The surface covered by the binder was a patch of helices and adjoining loops, where aromatic and aliphatic side chains lay among threonines and exposed backbone. It belonged to a winged helix-turn-helix transcriptional regulator from Micrococcales, possibly represented here by a single domain. The binder was a 112-residue nanobody.

Target sequence: MAIDVDAHEARRAQELLSLTATEFALLRYLAEHQRRVLSKDELLRKVWGADFDGAAHVVELYVSYLRKKVDSGREPLIHTVRGEGYVMRPPLA

Starting nanobody sequence: EVQLVESGGGLVQAGGSLRLSCVASGIGANLDNAAWYRQPPGNERDWVATILGSRKEYADSVKGRFTVSRDNAKNTLYLQMNSLEPEDTATYYCWDLDNRIWGQGTLVTVSS

Predicted complex (target, then binder):
Amino acid sequence: MAIDVDAHEARRAQELLSLTATEFALLRYLAEHQRRVLSKDELLRKVWGADFDGAAHVVELYVSYLRKKVDSGREPLIHTVRGEGYVMRPPLA
Amino acid sequence: EVQLVESGGGLVQAGGSLRLSCVASGIGANLDNAAWYRQPPGNERDWVATILGSRKEYADSVKGRFTVSRDNAKNTLYLQMNSLEPEDTATYYCWDLDNRIWGQGTLVTVSS
């Protein structure tokens, strides 16, 4: 998977992903911290900002959106660790 | 390009009511995940209400007085504001959570 921060573009298997601005920010943060389980609180603070209040389920919603675009029809990169958060892992070898 | 346009602001006496509208237009425009914010004169922008699909959440300062709703057929988000107080005076903004886009704002002035 390739991420172009300057162009705000992401590709999987050289296919351009059609991401909203929020989906791109979430994907970028997950990819920058691969193999580390990121809590919902950390994701909310880092992707939506410390002052974003009153949208407690926004992380779950946008992870769901992101999975549909990134993982659909492919080996999953984005995983849920129940009770802990989310992690991006490379495909198994 | 998605654009948001707020309307319905104006001058109202304390205790009165207003309904604000936010119309989304452009390719890919929708208000499935949206919020209302307000910026009092000389202050920072404050969160007011959020709608995520069918889920609605409100700031404590407006709970019970304000109601957010959406008309999908019109691509329009509403904020019904009742029992207005002078402290509600602000420019009200619509926020598109998917596209990270603000509207231009609509001014609400509540006189005592």
């Amino acid at each position: 998977m390739a991420i172009d921060v300057d162009a705000h573009e992401a590709r999987r298997a050289q296919e351009l992903l059609s991401l909203t601005a929020t989906e791109f920010a979430l994907l970028r943060y997950l990819a920058e911290h691969q193999r580390r389980v990121l809590s919902k609180d950390e994701l909310l603070r880092k992707v939506w900002g410390a002052d974003f209040d009153g949208a407690a389920h926004v992380v779950e919603l946008y992870v769901s959106y992101l999975r549909k675009k990134v993982d659909s029809g492919r080996e999953p990169l984005i995983h849920t660790v129940r009770g802990e958060g989310y992690v991006m892992r490379p495909p198994l070898a | 390009e998605v654009q948001l346009v707020e309307s319905g602001g104006g001058l109202v006496q304390a205790g009165g009511s207003l309904r604000l509208s936010c119309v989304a237009s452009g390719i890919g425009a929708n208000l499935d995940n949206a919020a209302w914010y307000r910026q009092p004169p000389g202050n920072e922008r404050d969160w007011v209400a959020t709608i995520l699909g069918s889920r609605k959440e409100y700031a404590d300062s407006v709970k019970g007085r304000f109601t957010v709703s959406r008309d999908n057929a019109k691509n329009t988000l509403y904020l019904q504001m009742n029992s207005l107080e002078p402290e509600d005076t602000a420019t009200y903004y619509c926020w598109d959570l998917d596209n990270r886009i603000w509207g231009q704002g609509t001014l609400v002035t509540v006189s005592s």

Residues were numbered sequentially along each chain, without an antibody numbering scheme. All structures and outcomes were computed, and none was measured. Each mutant was made from, and compared with, the best design so far, called the parent.

## Mutant 1: N99W

Asn99 lay in the binder's CDR3. Its contacts were unknown, because the starting design could not be placed reliably on the target. N99W was predicted to render the binder more potent, and the mutant became the parent. Trp99 packed against Thr20 in a target loop, and its broad ring may have helped to seat CDR3 there.

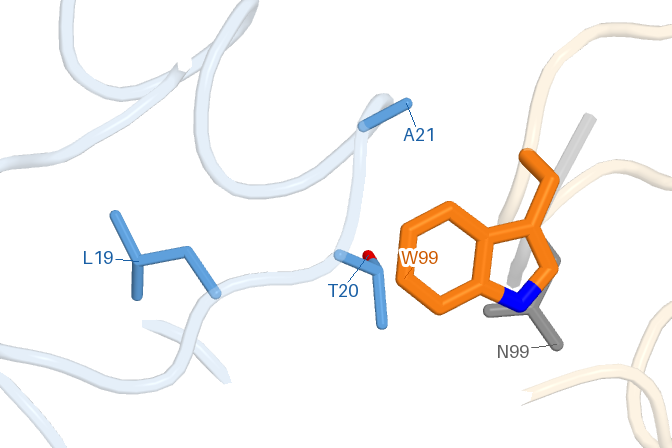
N99W near target Leu19, Thr20 and Ala21, with the old side chain in gray, the new one in orange and target residues in blue. Only one of the repeated predictions is pictured each time, with dashes for its possible hydrogen bonds; the text follows the consensus of the predictions, so the two can differ.

## Mutant 2: R55W + R100I

In CDR2, Arg55 packed against and hydrogen-bonded to target His57. In CDR3, Arg100 lay against target Ala21 and Thr22 and bonded to the backbone of Val47. The affinity of R55W + R100I was estimated to be lower than the parent's. Trp55 contacted target Ala55 and His57, while Ile100 touched only Thr22. New contacts elsewhere, with target Trp48 and Tyr62, did not rescue the design. Losing both arginines' hydrogen bonds may have been the cost, although the mutations could not be judged separately.

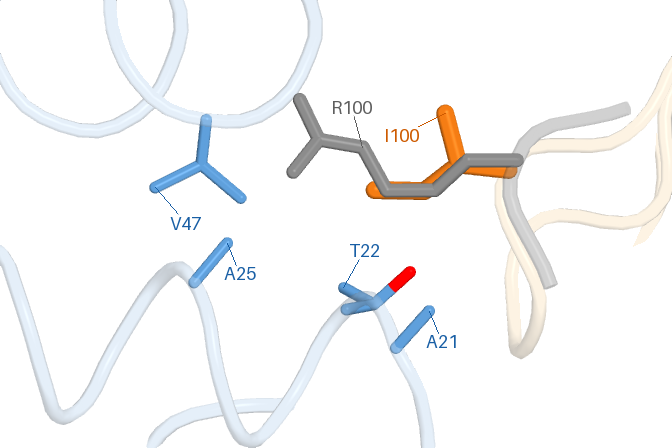
R100I with target Ala21, Thr22, Ala25 and Val47.

## Mutant 3: W99V

W99V replaced the binder tryptophan resting on target Thr20 with a small, branched residue. The mutant was expected to lose affinity. Val99 only grazed target Thr22, and the neighbouring Asp98 and Arg100 lost contacts with the target's Thr20–Ala21 segment, although some packing appeared elsewhere. The large ring therefore seemed to support the surrounding loop as well as making its own contact.

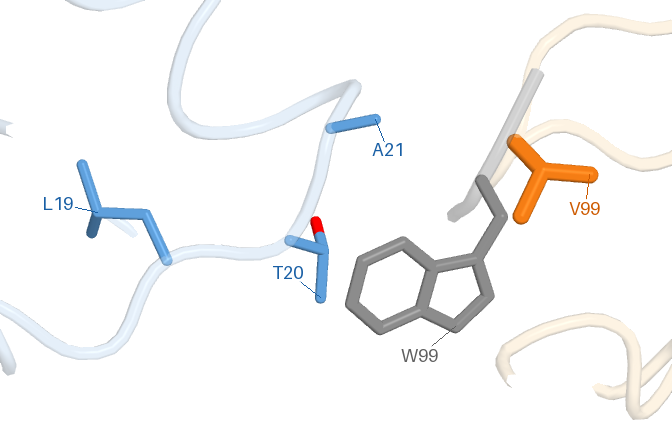
W99V with target Leu19, Thr20 and Ala21.

## Mutant 4: N33L

Asn33, in CDR1, hydrogen-bonded to Tyr62 and Tyr65 on a target helix and also packed against Tyr62. For N33L, the prediction was a large regression from the parent, with no dependable binding orientation. Leucine is close to asparagine in size but has no polar side-chain atoms, which suggested that the bonds to the tyrosines mattered more than filling the space.

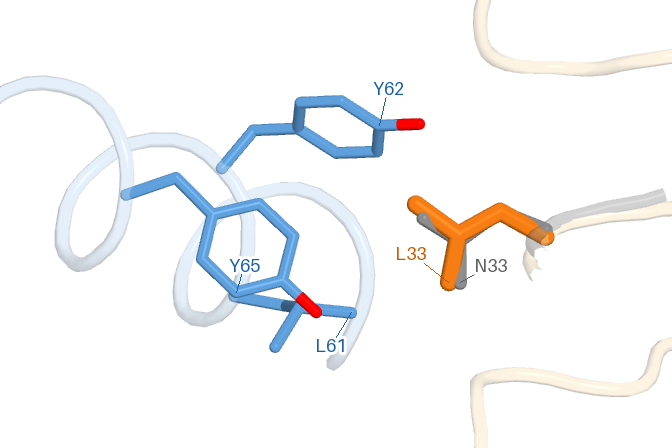
N33L with target Leu61, Tyr62 and Tyr65.

## Mutant 5: R55K

R55K exchanged one positive side chain for another where the binder's Arg55 bonded to and lay against target His57. In the model, the mutant looked neither better nor worse than the parent, which was retained. Lys55 scarcely reached His57, implying that this hydrogen bond contributed little.

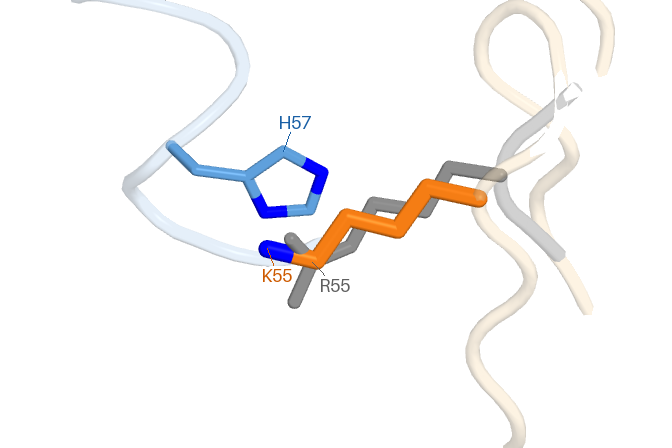
R55K beside target His57.

## Mutant 6: R100F

The binder's Arg100 spanned target Ala21 and Thr22 and bonded to the Val47 backbone. R100F was predicted to render the binder far less potent, and no reliable complex emerged. A rigid phenyl ring cannot donate a hydrogen bond to a backbone carbonyl, so the site probably needed the reach and polar tip of arginine.

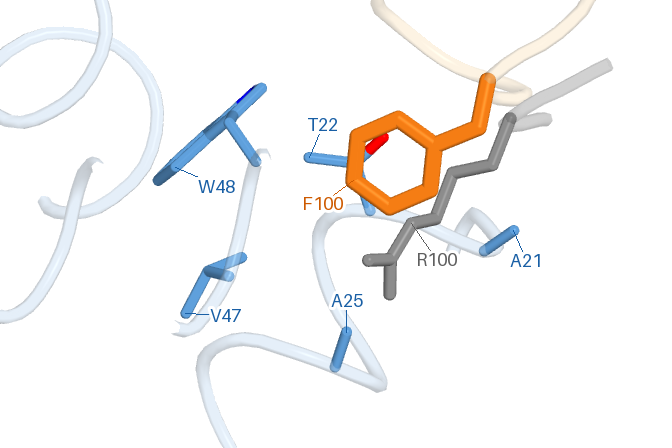
R100F with target Ala21, Thr22, Ala25, Val47 and Trp48.

## Mutant 7: L52M + L97I

Leu52 in CDR2 rested on target Val58 and Leu61. Leu97 in CDR3 packed against target Phe52 and bonded through its backbone to Thr22. The affinity of L52M + L97I was estimated to be close to the parent's, and neither mutation was kept. Both residues preserved these contacts, with Met52 adding target His57 and Ile97 adding Tyr62. The two sites apparently tolerated similar hydrophobic residues, but the extra contacts brought no net benefit.

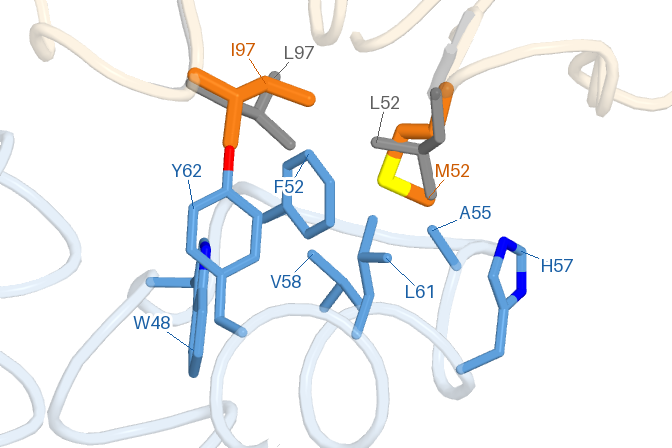
L52M and L97I with target residues including Phe52, His57, Val58, Leu61 and Tyr62.

## Mutant 8: N33Y + E57Y

The binder's Asn33 bridged target Tyr62 and Tyr65, whereas Glu57 in CDR2 only brushed the target from Gly54 to His57. N33Y + E57Y was expected to lose affinity, and its position on the target was uncertain. Given the result with N33L, disruption of the tyrosine bridge was the likelier cause, though this pair alone could not establish it.

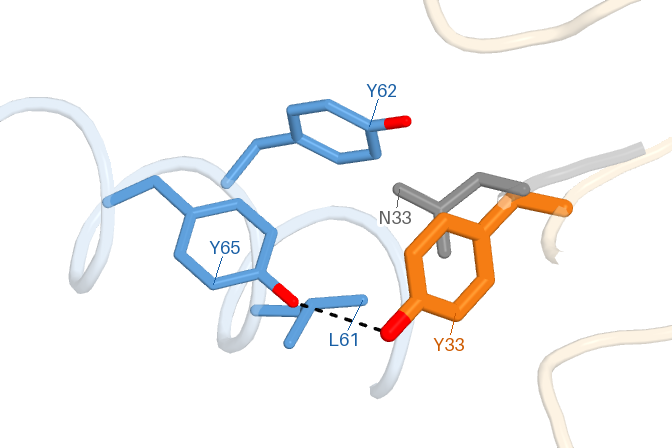
N33Y with target Leu61, Tyr62 and Tyr65.

## Mutant 9: N33R

N33R put a long, charged hydrogen-bond donor in place of the binder asparagine that bonded to target Tyr62 and Tyr65. The computed result was a regression from the parent. Arg33 packed against both rings but bonded only to Tyr65. Polarity seemed to preserve part of the interaction, while the short amide was better shaped to engage both tyrosines.

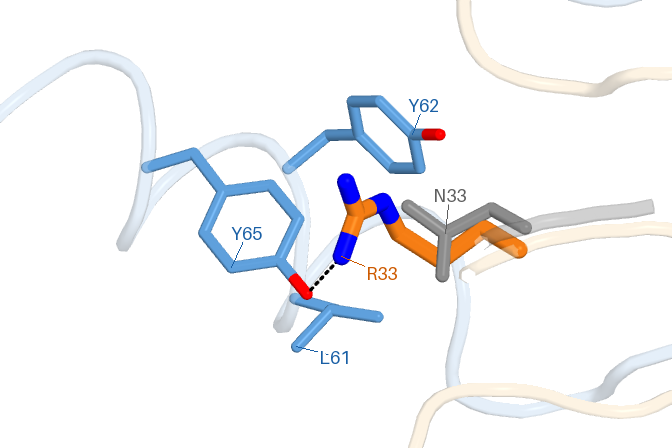
N33R with target Leu61, Tyr62 and Tyr65.

## Mutant 10: N33V + D98L

Both binder residues had hydrogen-bonded to target Tyr62. Asn33 also bonded to Tyr65, while Asp98 in CDR3 packed against Thr20 and paired its backbone with that of Ala21 and Thr22. N33V + D98L looked like a far worse binder in the prediction, which gave no trustworthy pose. Two polar partners of Tyr62 had been removed at once, and either loss might have sufficed.

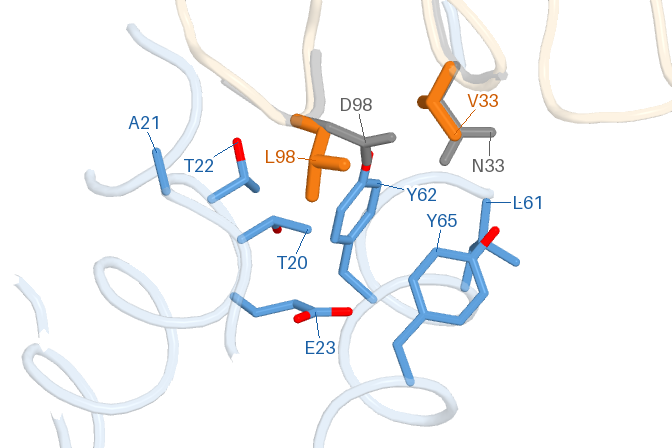
N33V and D98L laid onto the parent's pose, with target residues including Thr20, Ala21, Thr22, Tyr62 and Tyr65.

## Mutant 11: N33D + R55K

These mutations altered Asn33, the binder's link to target Tyr62 and Tyr65, and Arg55, its link to His57. N33D + R55K was predicted to render the binder far less potent, leaving its placement unresolved. Because R55K alone had made little difference, N33D was the probable cause. Aspartate keeps the shape of asparagine but carries a negative charge and cannot donate a side-chain hydrogen bond.

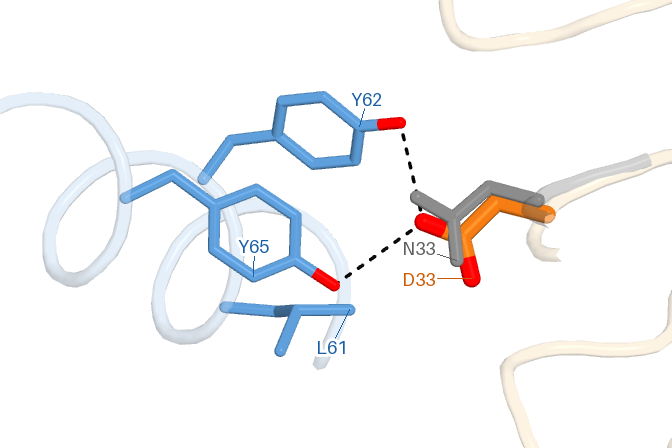
N33D with target Leu61, Tyr62 and Tyr65.

## Mutant 12: D98L

Here the only residue changed was the binder's Asp98, which lay along target Thr20 to Thr22 and bonded to Tyr62. The affinity of D98L was estimated to be far lower than the parent's, and no credible complex was obtained. Leucine could in principle retain the backbone pairing, so the carboxylate itself seemed important, perhaps holding CDR3 in position through Tyr62.

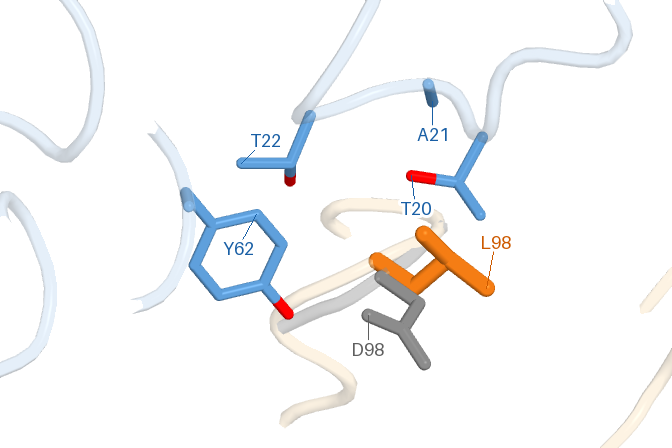
D98L laid onto the parent's pose, with target Thr20, Ala21, Thr22 and Tyr62.

## Mutant 13: W99L + R100V

The binder's Trp99 covered target Thr20, and Arg100 reached across Ala21 and Thr22 to the Val47 backbone. W99L + R100V was expected to lose much affinity, and could not be positioned with confidence. Both replacements were smaller and aliphatic. Their shares were unknown, but the result agreed with the earlier losses from replacing either residue.

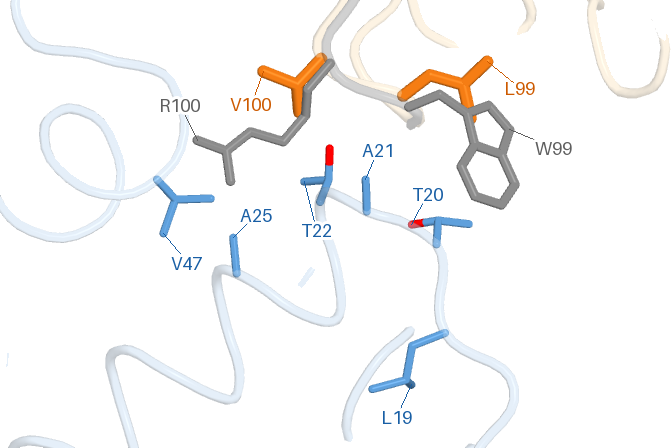
W99L and R100V with target Leu19, Thr20, Ala21, Thr22, Ala25 and Val47.

## Mutant 14: E57Y + L97I

The binder's Glu57 skirted target Gly54 to His57, and Leu97 lay against Phe52 with a backbone bond to Thr22. For E57Y + L97I, the prediction was an improvement, and this mutant became the parent. Tyr57 packed against target Gly54, whose lack of a side chain leaves room for a flat ring. Ile97 kept the backbone bond and shifted its packing to target Tyr62. Binder Asp98 also gained packing on Tyr62, while Arg100 lost its packing on Thr22. Neither mutation was tested alone, so the gain belonged to the pair.

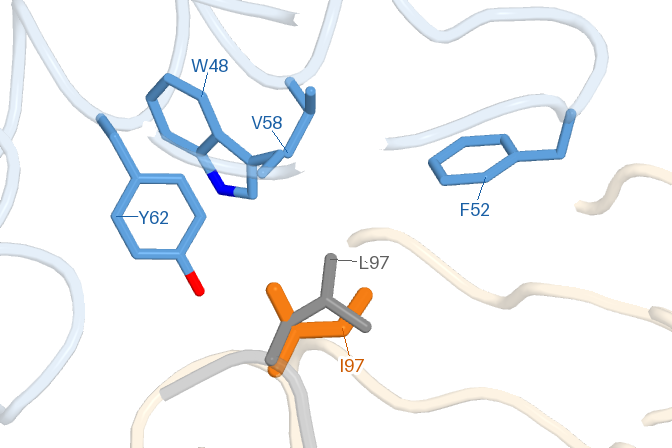
L97I with target Trp48, Phe52, Val58 and Tyr62.

## Mutant 15: N33Y + R100V

In the new parent, Asn33 still bridged target Tyr62 and Tyr65. Arg100 packed against target Ala21 and bonded to Thr22 and the Val47 backbone. As modelled, N33Y + R100V looked like a far worse binder and had no well-defined orientation. The parent's two latest mutations apparently could not compensate for changing both polar anchors together.

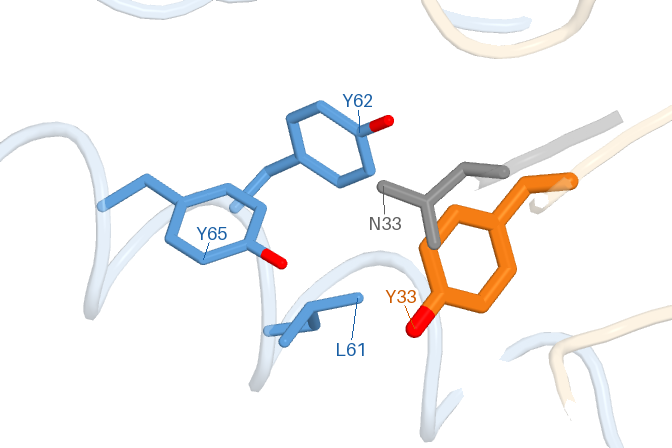
N33Y beside target Leu61, Tyr62 and Tyr65.

## Mutant 16: T50I

Thr50, in CDR2, packed against Phe52 in a target loop. T50I was predicted to render the binder far more potent, and it was carried forward. Ile50 contacted both Phe52 and Ala55 of the target. Isoleucine keeps threonine's branching but is larger and lacks the hydroxyl, which probably suited this nonpolar patch. The binder's framework Tyr37 also gained packing and a hydrogen bond with target Asp51. The improvement came despite binder Asp46 approaching the like charge of Asp51, and Asp98 losing one backbone bond to target Thr22.

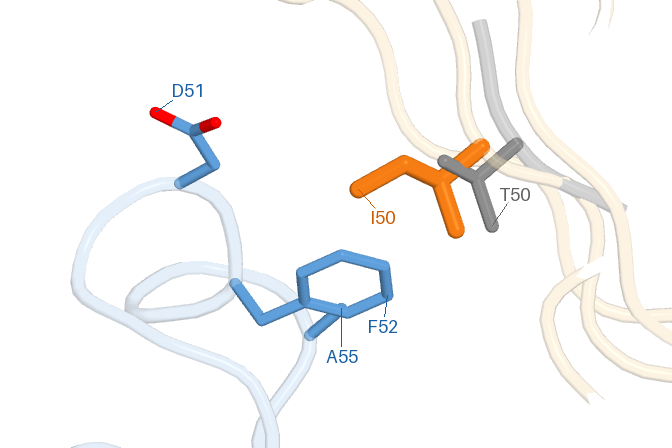
T50I with target Asp51, Phe52 and Ala55.

## Mutant 17: D98Y

The binder's Asp98 packed against and bonded to target Thr20 and Tyr62, and its backbone paired with Ala21 and Thr22. The affinity of D98Y was estimated to be far lower than the parent's, with no reliable pose. As with leucine, the compact carboxylate was gone, and a hydroxyl at the end of a bulky ring was presumably no substitute.

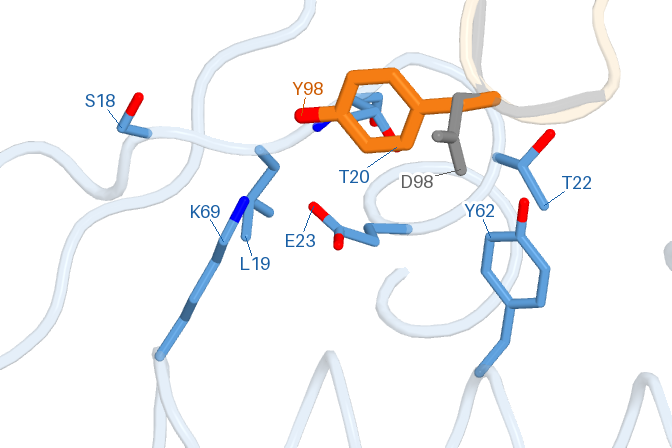
D98Y laid onto the parent's pose, with target residues including Thr20, Thr22 and Tyr62.

## The final design and the target's preferences

The best design was T50I + E57Y + L97I + N99W. It had a confidently modelled interface and was predicted to bind far better than the starting nanobody.

Final sequence: EVQLVESGGGLVQAGGSLRLSCVASGIGANLDNAAWYRQPPGNERDWVAIILGSRKYYADSVKGRFTVSRDNAKNTLYLQMNSLEPEDTATYYCWDIDWRIWGQGTLVTVSS

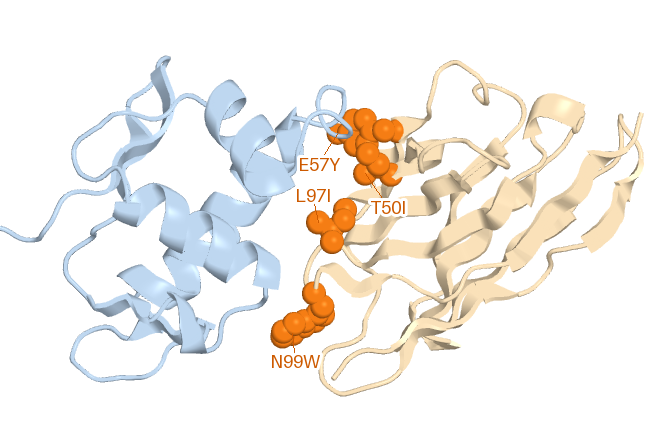
The final complex, with the target in pale blue, the binder in pale orange and side chains differing from the start as orange spheres.

The predictions favored a specific polar core: binder Asn33 bridging target Tyr62 and Tyr65, Asp98 joining Tyr62 to the Thr20–Thr22 segment, and Arg100 reaching the Val47 backbone. Every mutant that altered one of these three fared worse, even one with a close analogue such as aspartate at position 33.

Around that core, they favored a large aromatic residue at binder position 99 over target Thr20, and a branched hydrophobic residue at position 50 against target Phe52 and Ala55. Tyr57 on the target's Gly54–Ala55 loop and Ile97 against Phe52 and Tyr62 were supported only as a pair, while binder positions 52 and 55 appeared to tolerate conservative changes. The changes to avoid, on these predictions, were shrinking Trp99 and trading the core's hydrogen bonds for hydrophobic bulk.